Reading a Designed Interface: Swaps in a Minibinder Against RecX

The target is the regulatory protein RecX from a Chromatiaceae bacterium, possibly one domain of it; RecX proteins are best known for restraining the recombinase RecA.

Target sequence: MSESTDDTLKDARQAAIGLLARREHSKKELQRKLRVRGVDSDIASQVLGELEGDDLLSETRYTSSYIESRHARGFGPLRIQKELGERGIGEDQISQSMAELAIDWQLQVKSVYRKKYGSDGLSDFNERARRARFLQYRGFTGDQIRHVFGDEFD

The site lies mostly on target helices and is rich in positive charge, with Arg22, Arg23, Arg32, Arg37, Arg61, Arg70, Arg73, Arg79 and Arg87 all within it. Among these charges sits a small nonpolar patch made by Ile17, Leu20, Ala21 and Leu56, and a more polar stretch runs through Tyr62, Ser65, Tyr66, Glu68 and Ser69.

The binder is a 66-residue miniprotein with an acidic leading loop and three helices. Helix 1 faces the arginines and the polar stretch, while helix 2 covers the nonpolar patch. Every structure and every outcome below was calculated by a model, and none was measured in a laboratory.

Starting design: EEEDEEDETEEDREANRAMREYAKRSKSKSFRAYRRKIEELLEALMIERGMTPEERRRALRKLRRR

Structure prediction before any mutation:
């Protein structure tokens, strides 16, 4: 009994479509999930190419959805860009998607700051350093963080 | 399968959950149309593979729980 390559391809495509039905995926993530399911790398690459040609797989949509979802969770641009790079999204795609979304990062960092600290003033410069580290952890730029503290003290 | 997130790190799991929850709560008409088209394609593939109506409903219920 010979196993058909066509049947193997159909099985892999069905698995990939099931994954995409739950959310967008990057090519890197989808390739990895297919590999974990025992799909040969050549078959996985063919499936990804077919899905991309049918616009069922789109790194443009993935990147925009990722940026928006992480922005909604209070993360800043540097962390989001780093996370996208780890997920295999190229720098050109990241830059393009960031520009197109035109998120107001200064409004974002101020909102995150107020949610965490409210109206509590700065007791000393060590408190400012602790708060700056928190905002750095969330992925805001040094300029964005400085503007938060400038507004607070002005 | 039901544990498609099993091979993810804890940090990846949280980010992916946020992405799924954002997509589900998005008021974007394109997401709902996208999801519907994907489900129709998946059901067509299940029919081609000989799955019974009960098997297809069961599979789609599992998918929709996400």
């Amino acid at each position: 009994m010979s196993e058909s390559t066509d049947d193997t391809l159909k099985d892999a495509r069905q698995a990939a479509i099931g994954l995409l039905a739950r959310r967008e995926h990057s090519k890197k993530e989808l390739q990895r999930k297919l590999r974990v399911r025992g799909v040969d790398s050549d078959i996985a690459s063919q499936v990804l190419g077919e899905l991309e040609g049918d616009d069922l797989l789109s790194e443009t949509r993935y990147t925009s959805s990722y940026i928006e979802s992480r922005h909604a969770r209070g993360f800043g641009p540097l962390r989001i860009q780093k996370e996208l790079g780890e997920r295999g999204i190229g720098e050109d795609q990241i830059s393009q998607s960031m520009a197109e979304l035109a998120i107001d990062w200064q409004l974002q960092v101020k909102s995150v700051y107020r949610k965490k600290y409210g109206s509590d003033g700065l007791s000393d410069f060590n408190e400012r350093a602790r708060r700056a580290r928190f905002l750095q952890y969330r992925g805001f730029t040094g300029d964005q963080i400085r503007h938060v503290f400038g507004d607070e003290f002005d | 399968e039901e544990e498609d997130e099993e091979d993810e790190t804890e940090e990846d799991r949280e980010a992916n959950r946020a992405m799924r929850e954002y997509a589900k709560r998005s008021k974007s008409k394109s997401f709902r149309a996208y999801r519907r088209k994907i489900e129709e394609l998946l059901e067509a593939l299940m029919i081609e593979r000989g799955m019974t109506p009960e098997e297809r409903r069961r599979a789609l219920r599992k998918l929709r729980r996400r």

This starting design is the first reference. Each candidate is compared with the reference of the moment and replaces it only if it is predicted to be better.

The first candidate carries Ala18→Ser. Ala18, on helix 1, packs against the target's Arg73. The swap is predicted to be tolerated, with binding about the same, so the starting design remains the reference. Ser18 hydrogen-bonds to Arg73 in place of the old packing. One modest contact seems to have been traded for another, as might be expected between two small side chains.

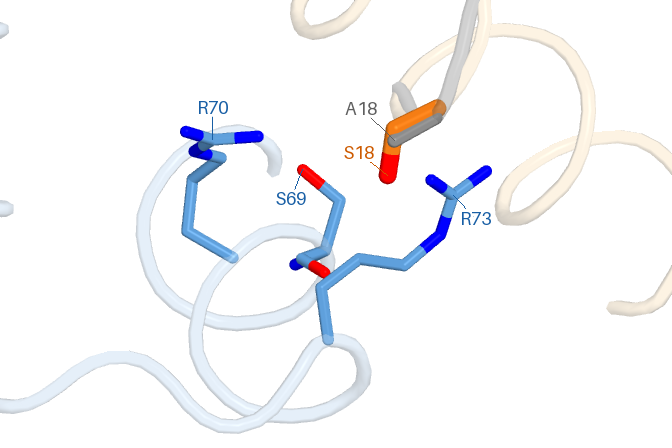
Close-up of Ala18→Ser with target residues Ser69, Arg70 and Arg73; the old side chain is gray, the new one orange and the target's residues blue. Dashes in these pictures mark polar contacts in a single prediction; the text goes by what most predictions agree on, which may be fewer bonds.

The next candidate combines Asp12→Ile/Tyr34→Glu. Asp12, on helix 1, forms a salt bridge with the target's Arg87. Tyr34, on helix 2, hydrogen-bonds through its side chain to the backbone of Leu20 and Leu56 and packs on Arg61. Together the swaps are predicted to be damaging, and the reference stands. The model cannot place this variant reliably, so its new contacts are unknown. One likely factor is that isoleucine has no charge to offer an arginine, but the two effects cannot be separated.

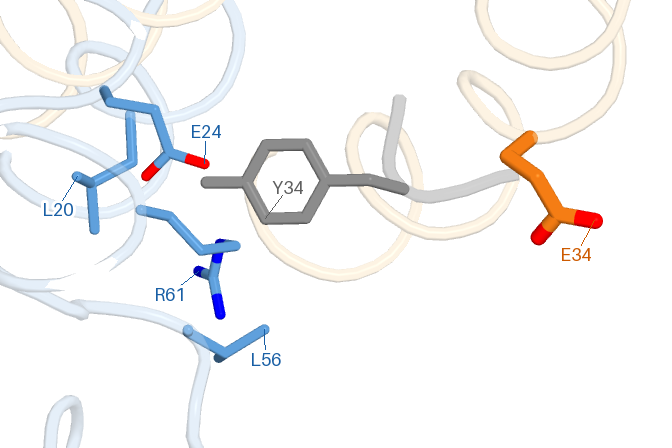
Close-up of Tyr34→Glu, with the variant laid onto the earlier design's pose, near target residues Leu20, Glu24, Leu56 and Arg61.

Arg49→Lys is tried alone. Arg49, on helix 2, forms a salt bridge with the target's Asp11. Predicted binding is greatly improved, and this candidate becomes the reference. Yet Lys49 makes only slight contact with Gln14, and the Asp11 salt bridge is gone. Elsewhere, the binder's Asp7 gains a salt bridge with Arg37, while Glu11 loses one with Arg79 and Asp12 loses its own with Arg87. The positive charge at position 49 is kept, but the contacts do not explain so large a gain.

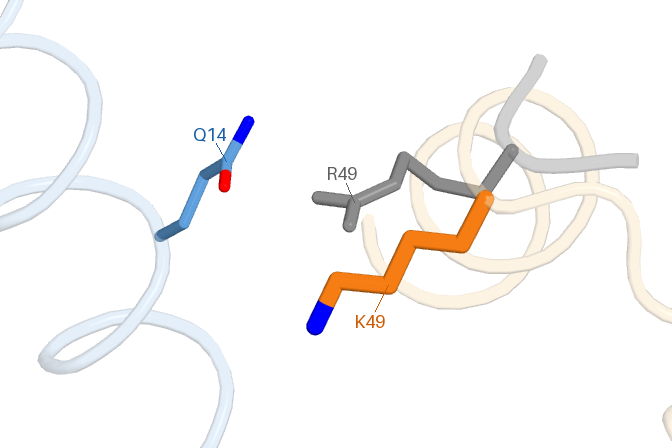
Close-up of Arg49→Lys, with the old binder laid onto the new pose, near target residue Gln14.

Glu14→Asp/Ile38→Val shortens two side chains without changing their character. Glu14, on helix 1, forms a salt bridge with the target's Arg70; Ile38, on helix 2, packs on Leu20, Ala21 and Leu56. The pair is expected to be a much weaker binder and is set aside. No trustworthy placement is available for either new residue. Aspartate reaches less far and valine offers less nonpolar surface, so either loss, or both, could contribute.

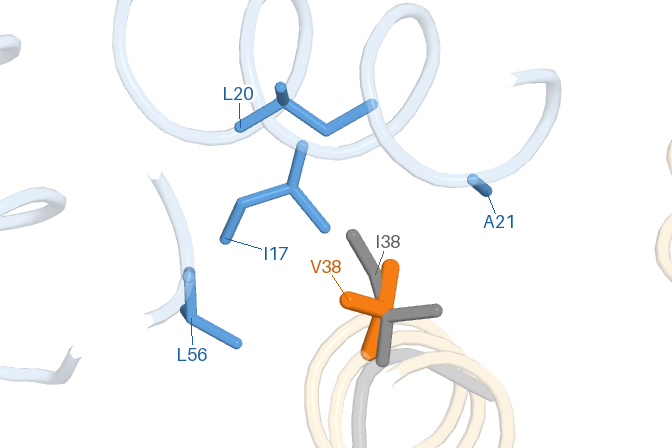
Close-up of Ile38→Val with target residues Ile17, Leu20, Ala21 and Leu56.

Arg35→Leu is a single swap on helix 2. The side chain of Arg35 hydrogen-bonds to the backbone of the target's Leu20 and Ala21. The change is predicted to be severely damaging, and the reference is unchanged. The model gives no dependable position for Leu35, but leucine cannot form side-chain hydrogen bonds, which probably accounts for at least part of the loss.

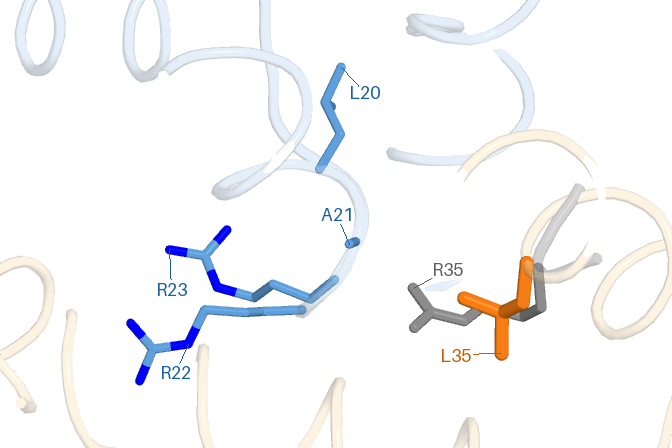
Close-up of Arg35→Leu with target residues Leu20, Ala21, Arg22 and Arg23.

The candidate Glu21→Gln/Leu41→Ala alters both main helices. Glu21 hydrogen-bonds to the target's Ser69 and forms a salt bridge with Arg73; Leu41 packs on Ile17 and Leu56. Predicted binding is essentially unchanged, so the reference keeps its place. Gln21 still hydrogen-bonds to Arg73, and Ala41 still touches Ile17 but no longer Leu56. Asp12 regains its salt bridge with Arg87 while Asp7 loses the one with Arg37, so gains and losses may roughly cancel.

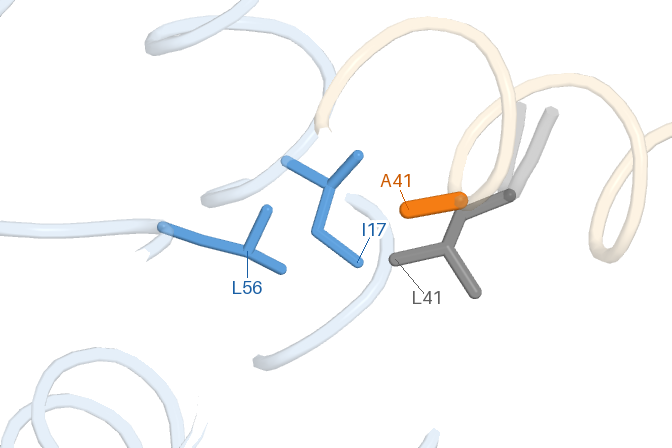
Close-up of Leu41→Ala with target residues Ile17 and Leu56.

Three swaps come together in Asp4→Thr/Tyr22→Arg/Arg35→Trp. Asp4, in the leading loop, forms a salt bridge with the target's Arg22. Tyr22, on helix 1, packs on Ser65 and Glu68, and Arg35 holds the backbone of Leu20 and Ala21 as before. The combination is predicted to be very harmful and is not carried forward. The variant has no reliable placement. Tryptophan, like leucine, lacks arginine's charge and much of its hydrogen-bonding capacity, which may matter here, though the other two swaps could share the blame.

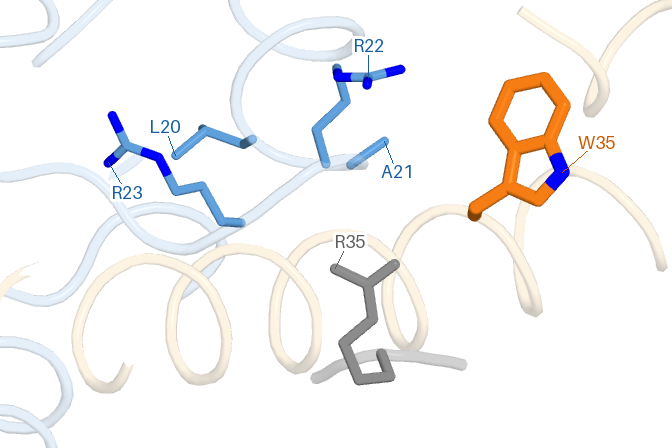
Close-up of Arg35→Trp, with the variant laid onto the earlier design's pose, near target residues Leu20, Ala21, Arg22 and Arg23.

Ala23→Tyr/Tyr34→Ser removes one tyrosine and adds another. Ala23, on helix 1, has no steady contact with the target. Tyr34 hydrogen-bonds to the backbone of Leu20 and packs on Glu24, Leu56 and Arg61. This candidate is expected to be a stronger binder and becomes the reference. Tyr23 now hydrogen-bonds to the backbone of Leu20 and packs on Ala21, Arg22, Arg23 and Glu24, while Ser34 hydrogen-bonds to Arg61. The whole pose shifts, and Glu11 and Asp12 recover salt bridges with Arg79 and Arg87. Tyr23 appears to take over the polar and aromatic role that Tyr34 gave up.

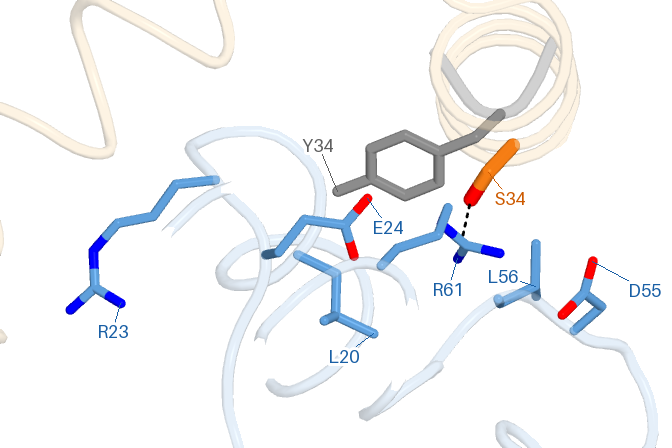
Close-up of Tyr34→Ser with target residues Leu20, Arg23, Glu24, Asp55, Leu56 and Arg61.

Glu3→Gly/Arg20→Ile/Leu63→Phe spans the loop, helix 1 and helix 3. Glu3 makes slight contact with the target's Leu19, Arg22 and Lys33. Arg20 packs on Arg23 despite their like charges, and Leu63 packs on Ala21. Predicted binding is reduced, and the reference stays. Ile20 and Phe63 keep their predecessors' packing partners, and Gly3 lies only loosely near Arg37. The visible cost is at Tyr23, which loses its hydrogen bond to Leu20 and its packing on Ala21. That may explain the decline, but no single swap can be held responsible.

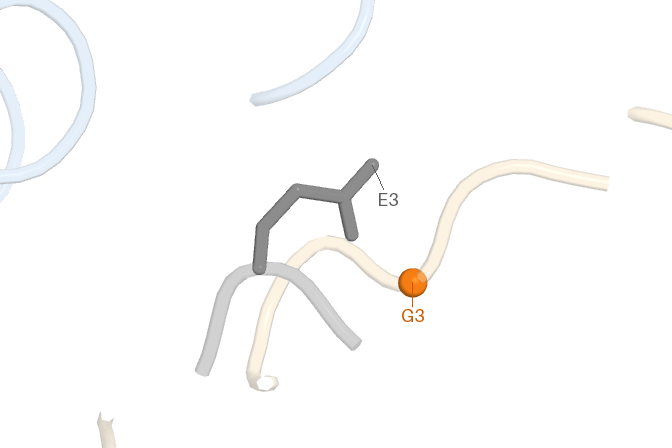
Close-up of Glu3→Gly, with the old binder laid onto the new pose; no target residue is close enough to be drawn.

The next trio is Asn16→Asp/Ser30→Ala/Ile38→Leu. Asn16, on helix 1, packs on the target's Arg23 and hydrogen-bonds to Arg87. Ser30 makes slight contact with Arg61, and Ile38 packs on Leu20 and Ala21. The set is predicted to be harmful, so the reference remains. Leu38 actually spreads its packing over Ile17, Leu20, Ala21 and Leu56, and Ala30 still grazes Arg61. Asp16, however, sits near Glu29, a like charge that is a plausible source of trouble, and Tyr23 again loses its contacts with Leu20 and Ala21.

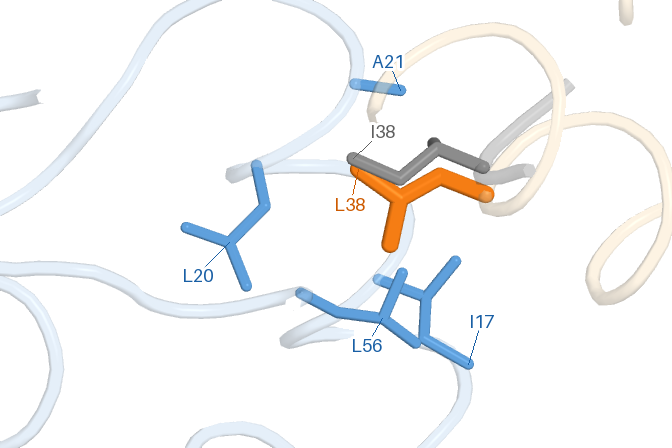
Close-up of Ile38→Leu with target residues Ile17, Leu20, Ala21 and Leu56.

Ala15→Asn/Tyr22→Ile changes two helix 1 positions. Ala15 packs on the target's Tyr66 and Arg70; Tyr22 packs on Ser65, Glu68 and Ser69. Together they are predicted to be advantageous, and the candidate becomes the reference. Asn15 hydrogen-bonds to Ser69, and Ile22 packs on the same three residues as the tyrosine. Glu11 also gains a salt bridge with Arg70, although Asn16 loses its hydrogen bond to Arg87. A polar side chain beside Ser69 is a likely benefit, but the pair was not tested apart.

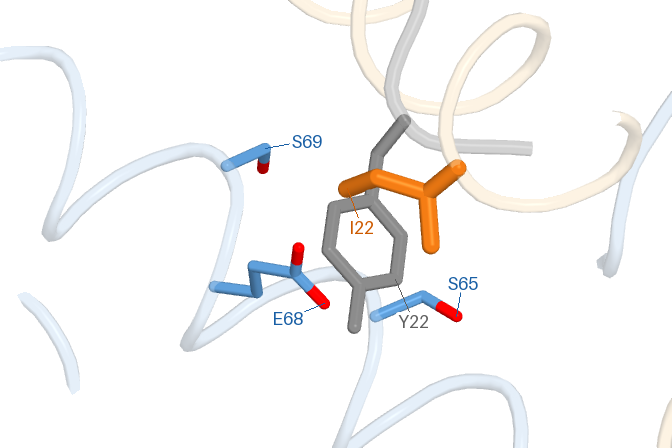
Close-up of Tyr22→Ile with target residues Ser65, Glu68 and Ser69.

Glu3→Tyr/Glu5→Tyr replaces two loop acids that have no steady contact with the target. The change is predicted to be harmless, neither better nor worse, and the reference is kept. The tyrosines find no steady partner either, which fits the flat result.

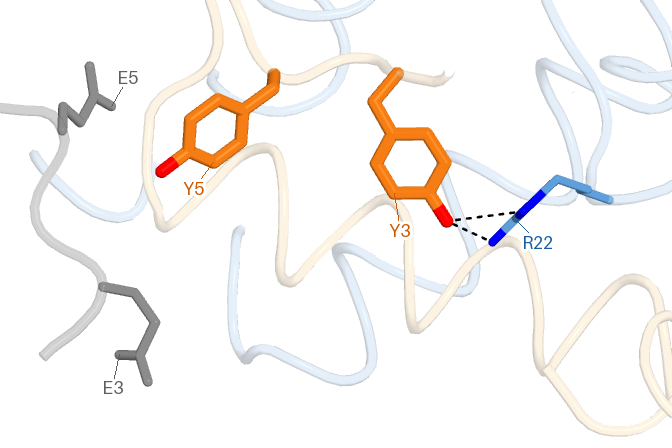
Close-up of Glu3→Tyr and Glu5→Tyr, with the old binder laid onto the new pose, near target residue Arg22.

Asp4→Glu is a lone swap in the same loop, at a residue that no longer has a steady target contact. Predicted binding holds level, and the reference does not change. Glu4 also lacks a steady contact, and the negative charge is the same as before.

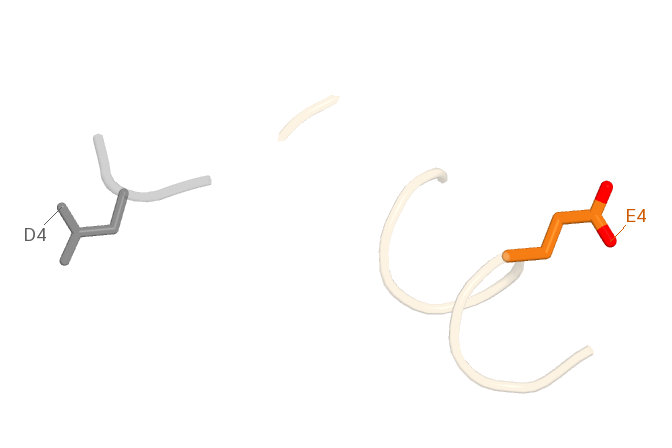
Close-up of Asp4→Glu, with the old binder laid onto the new pose; no target residue is close enough to be drawn.

In Arg20→Met/Ser30→Tyr, Arg20 packs on the target's Arg22 and Arg23, and Ser30 hydrogen-bonds to Arg61. The candidate is expected to be a far weaker binder and is dropped. The binder settles in a different pose, where Met20 has no steady contact and Tyr30 packs on Arg61 and Ser64. The much larger tyrosine may not fit the original arrangement, though the methionine could also contribute.

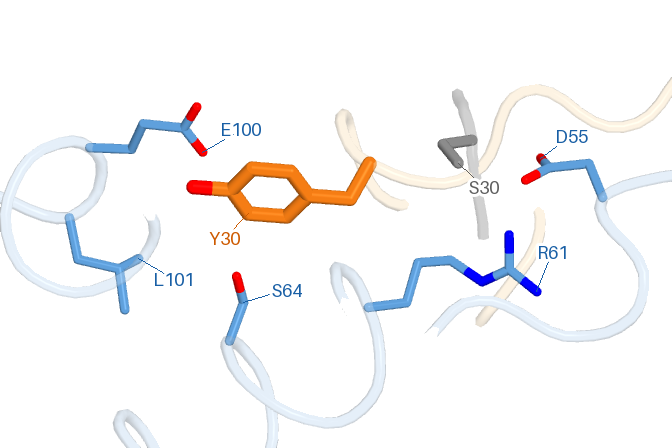
Close-up of Ser30→Tyr with target residues Asp55, Arg61, Ser64, Glu100 and Leu101.

Tyr23→Arg/Lys37→Met revisits the tyrosine on helix 1. Tyr23 hydrogen-bonds to the backbone of Leu20 and packs on Ala21, Arg22, Arg23 and Glu24 of the target; Lys37, on helix 2, packs on Leu56. The two swaps are predicted to be highly damaging, leaving the reference as it was. No reliable placement exists for the variant. An added positive charge facing the target's own Arg22 and Arg23 is a probable cause, with the part played by Met37 unknown.

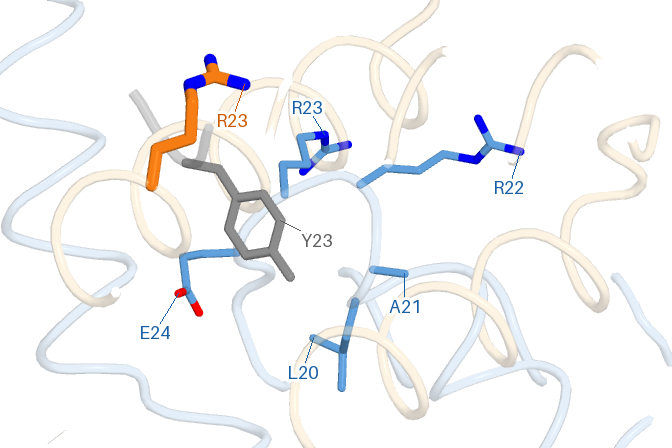
Close-up of Tyr23→Arg, with the variant laid onto the earlier design's pose, near target residues Leu20, Ala21, Arg22, Arg23 and Glu24.

Glu3→Gln/Leu41→Ile pairs a loop residue that has no steady contact with a helix 2 leucine that packs on the target's Ile17. Predicted binding is sharply reduced, and the reference survives. Ile41 packs on both Ile17 and Leu56, and Gln3 only grazes Arg37, so the local contacts look no poorer. But the pose shifts, and Glu11 loses its salt bridges with Arg70 and Arg79, a loss of charge pairing that may outweigh the added packing.

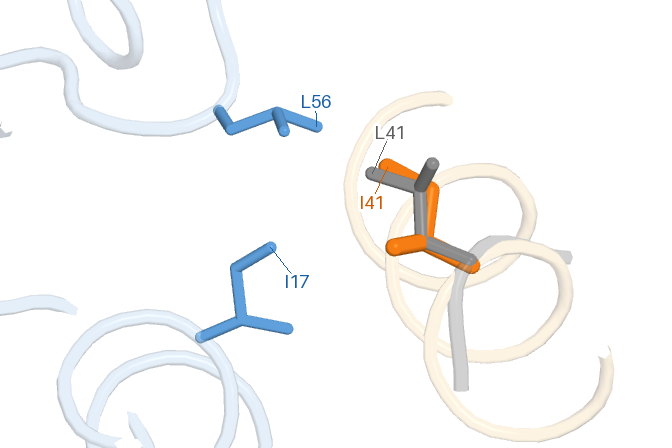
Close-up of Leu41→Ile with target residues Ile17 and Leu56.

Asn15→Ala/Asn16→Asp alters neighbors on helix 1. Asn15 hydrogen-bonds to the target's Ser69, and Asn16 packs on Arg23. The pair is predicted to be strongly harmful and is rejected. Ala15 makes only slight contact with Ser69 and Arg70, since alanine cannot form a side-chain hydrogen bond. Asp16 gains a salt bridge with Arg23, yet this does not rescue the candidate, and the contacts do not fully explain the size of the drop.

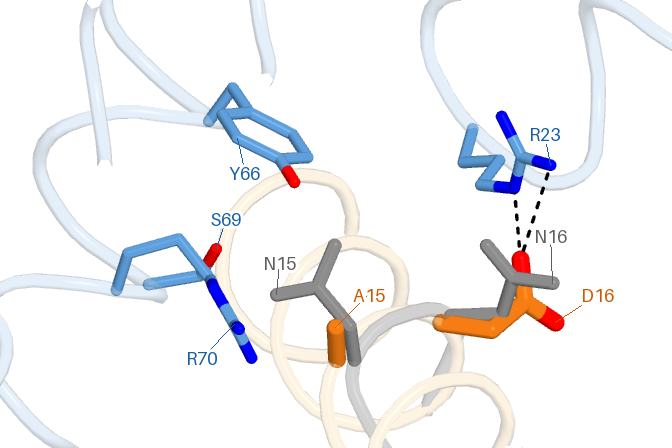
Close-up of Asn15→Ala and Asn16→Asp with target residues Arg23, Tyr66, Ser69 and Arg70.

Glu5→Asp/Phe31→Ala/Ile38→Leu touches the loop and helix 2. Glu5 has no steady contact, Phe31 packs on the target's Glu24 and Arg61, and Ile38 packs on Leu20, Ala21 and Leu56. The trio is predicted to be helpful, and it becomes the reference. Asp5 forms a salt bridge with Arg32, and Leu38 adds Ile17 to its packing. Ala31 keeps only slight contact with Glu24 and Arg61. New charge pairing and wider nonpolar contact probably outweigh the lost phenylalanine, but the shares are unresolved.

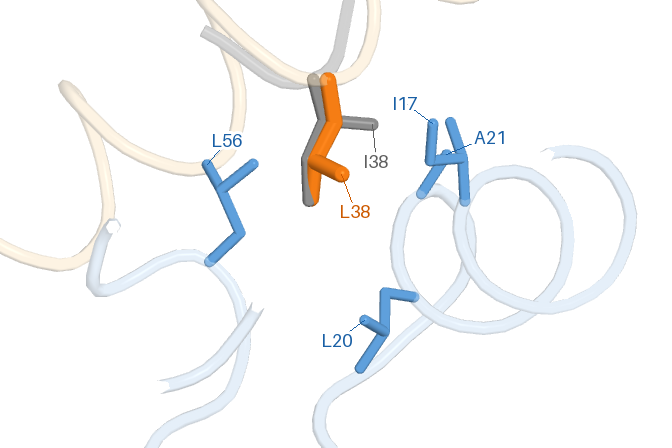
Close-up of Ile38→Leu with target residues Ile17, Leu20, Ala21 and Leu56.

That candidate is the overall best, and it is predicted to bind far better than the starting design. It carries Glu5→Asp, Ala15→Asn, Tyr22→Ile, Ala23→Tyr, Phe31→Ala, Tyr34→Ser, Ile38→Leu and Arg49→Lys.

Final design: EEEDDEDETEEDRENNRAMREIYKRSKSKSARASRRKLEELLEALMIEKGMTPEERRRALRKLRRR

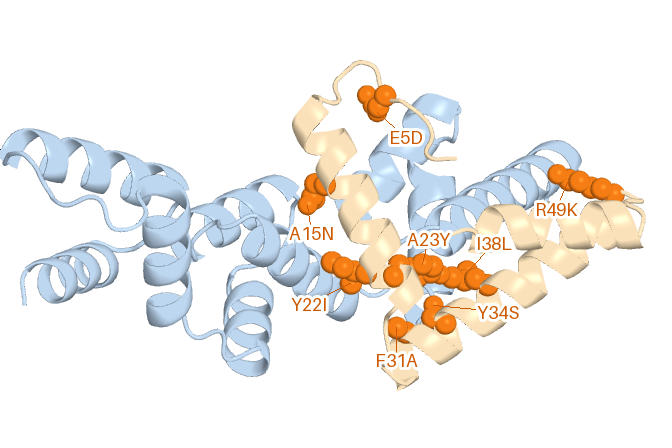
The whole final complex, with the target pale blue, the binder pale orange and the side chains that differ from the start shown as orange spheres.

What does this target want from a binder? The predictions favor acids facing its arginines: in the best design, Asp5 pairs with Arg32, Glu11 with Arg70 and Arg79, and Asp12 with Arg87. Not every loop acid matters equally, since positions 3 and 4 accept some changes without predicted cost.

On helix 1, position 23 favors tyrosine, which combines a hydrogen bond to the backbone of Leu20 and Ala21 with packing around them; arginine there appears only in a losing pair. Asparagine suits position 15, beside Ser69, and isoleucine serves at 22. Aspartate at 16 is best avoided, as both candidates carrying it fared worse, though always with other swaps.

On helix 2, positions 38, 41 and 42 call for nonpolar side chains against Ile17 and its neighbors. Leucine at 38 reaches the most partners, but it appears in both a losing and a winning set. At 41, alanine was tolerated and isoleucine was not, each alongside another swap, so leucine is simply the safer choice. Position 35 favors arginine: its swap to leucine, tested alone, was predicted to be severely damaging, although Arg35 is not among the listed contacts of the best design. Lysine at 49 is the clearest single gain, and its cause remains unexplained.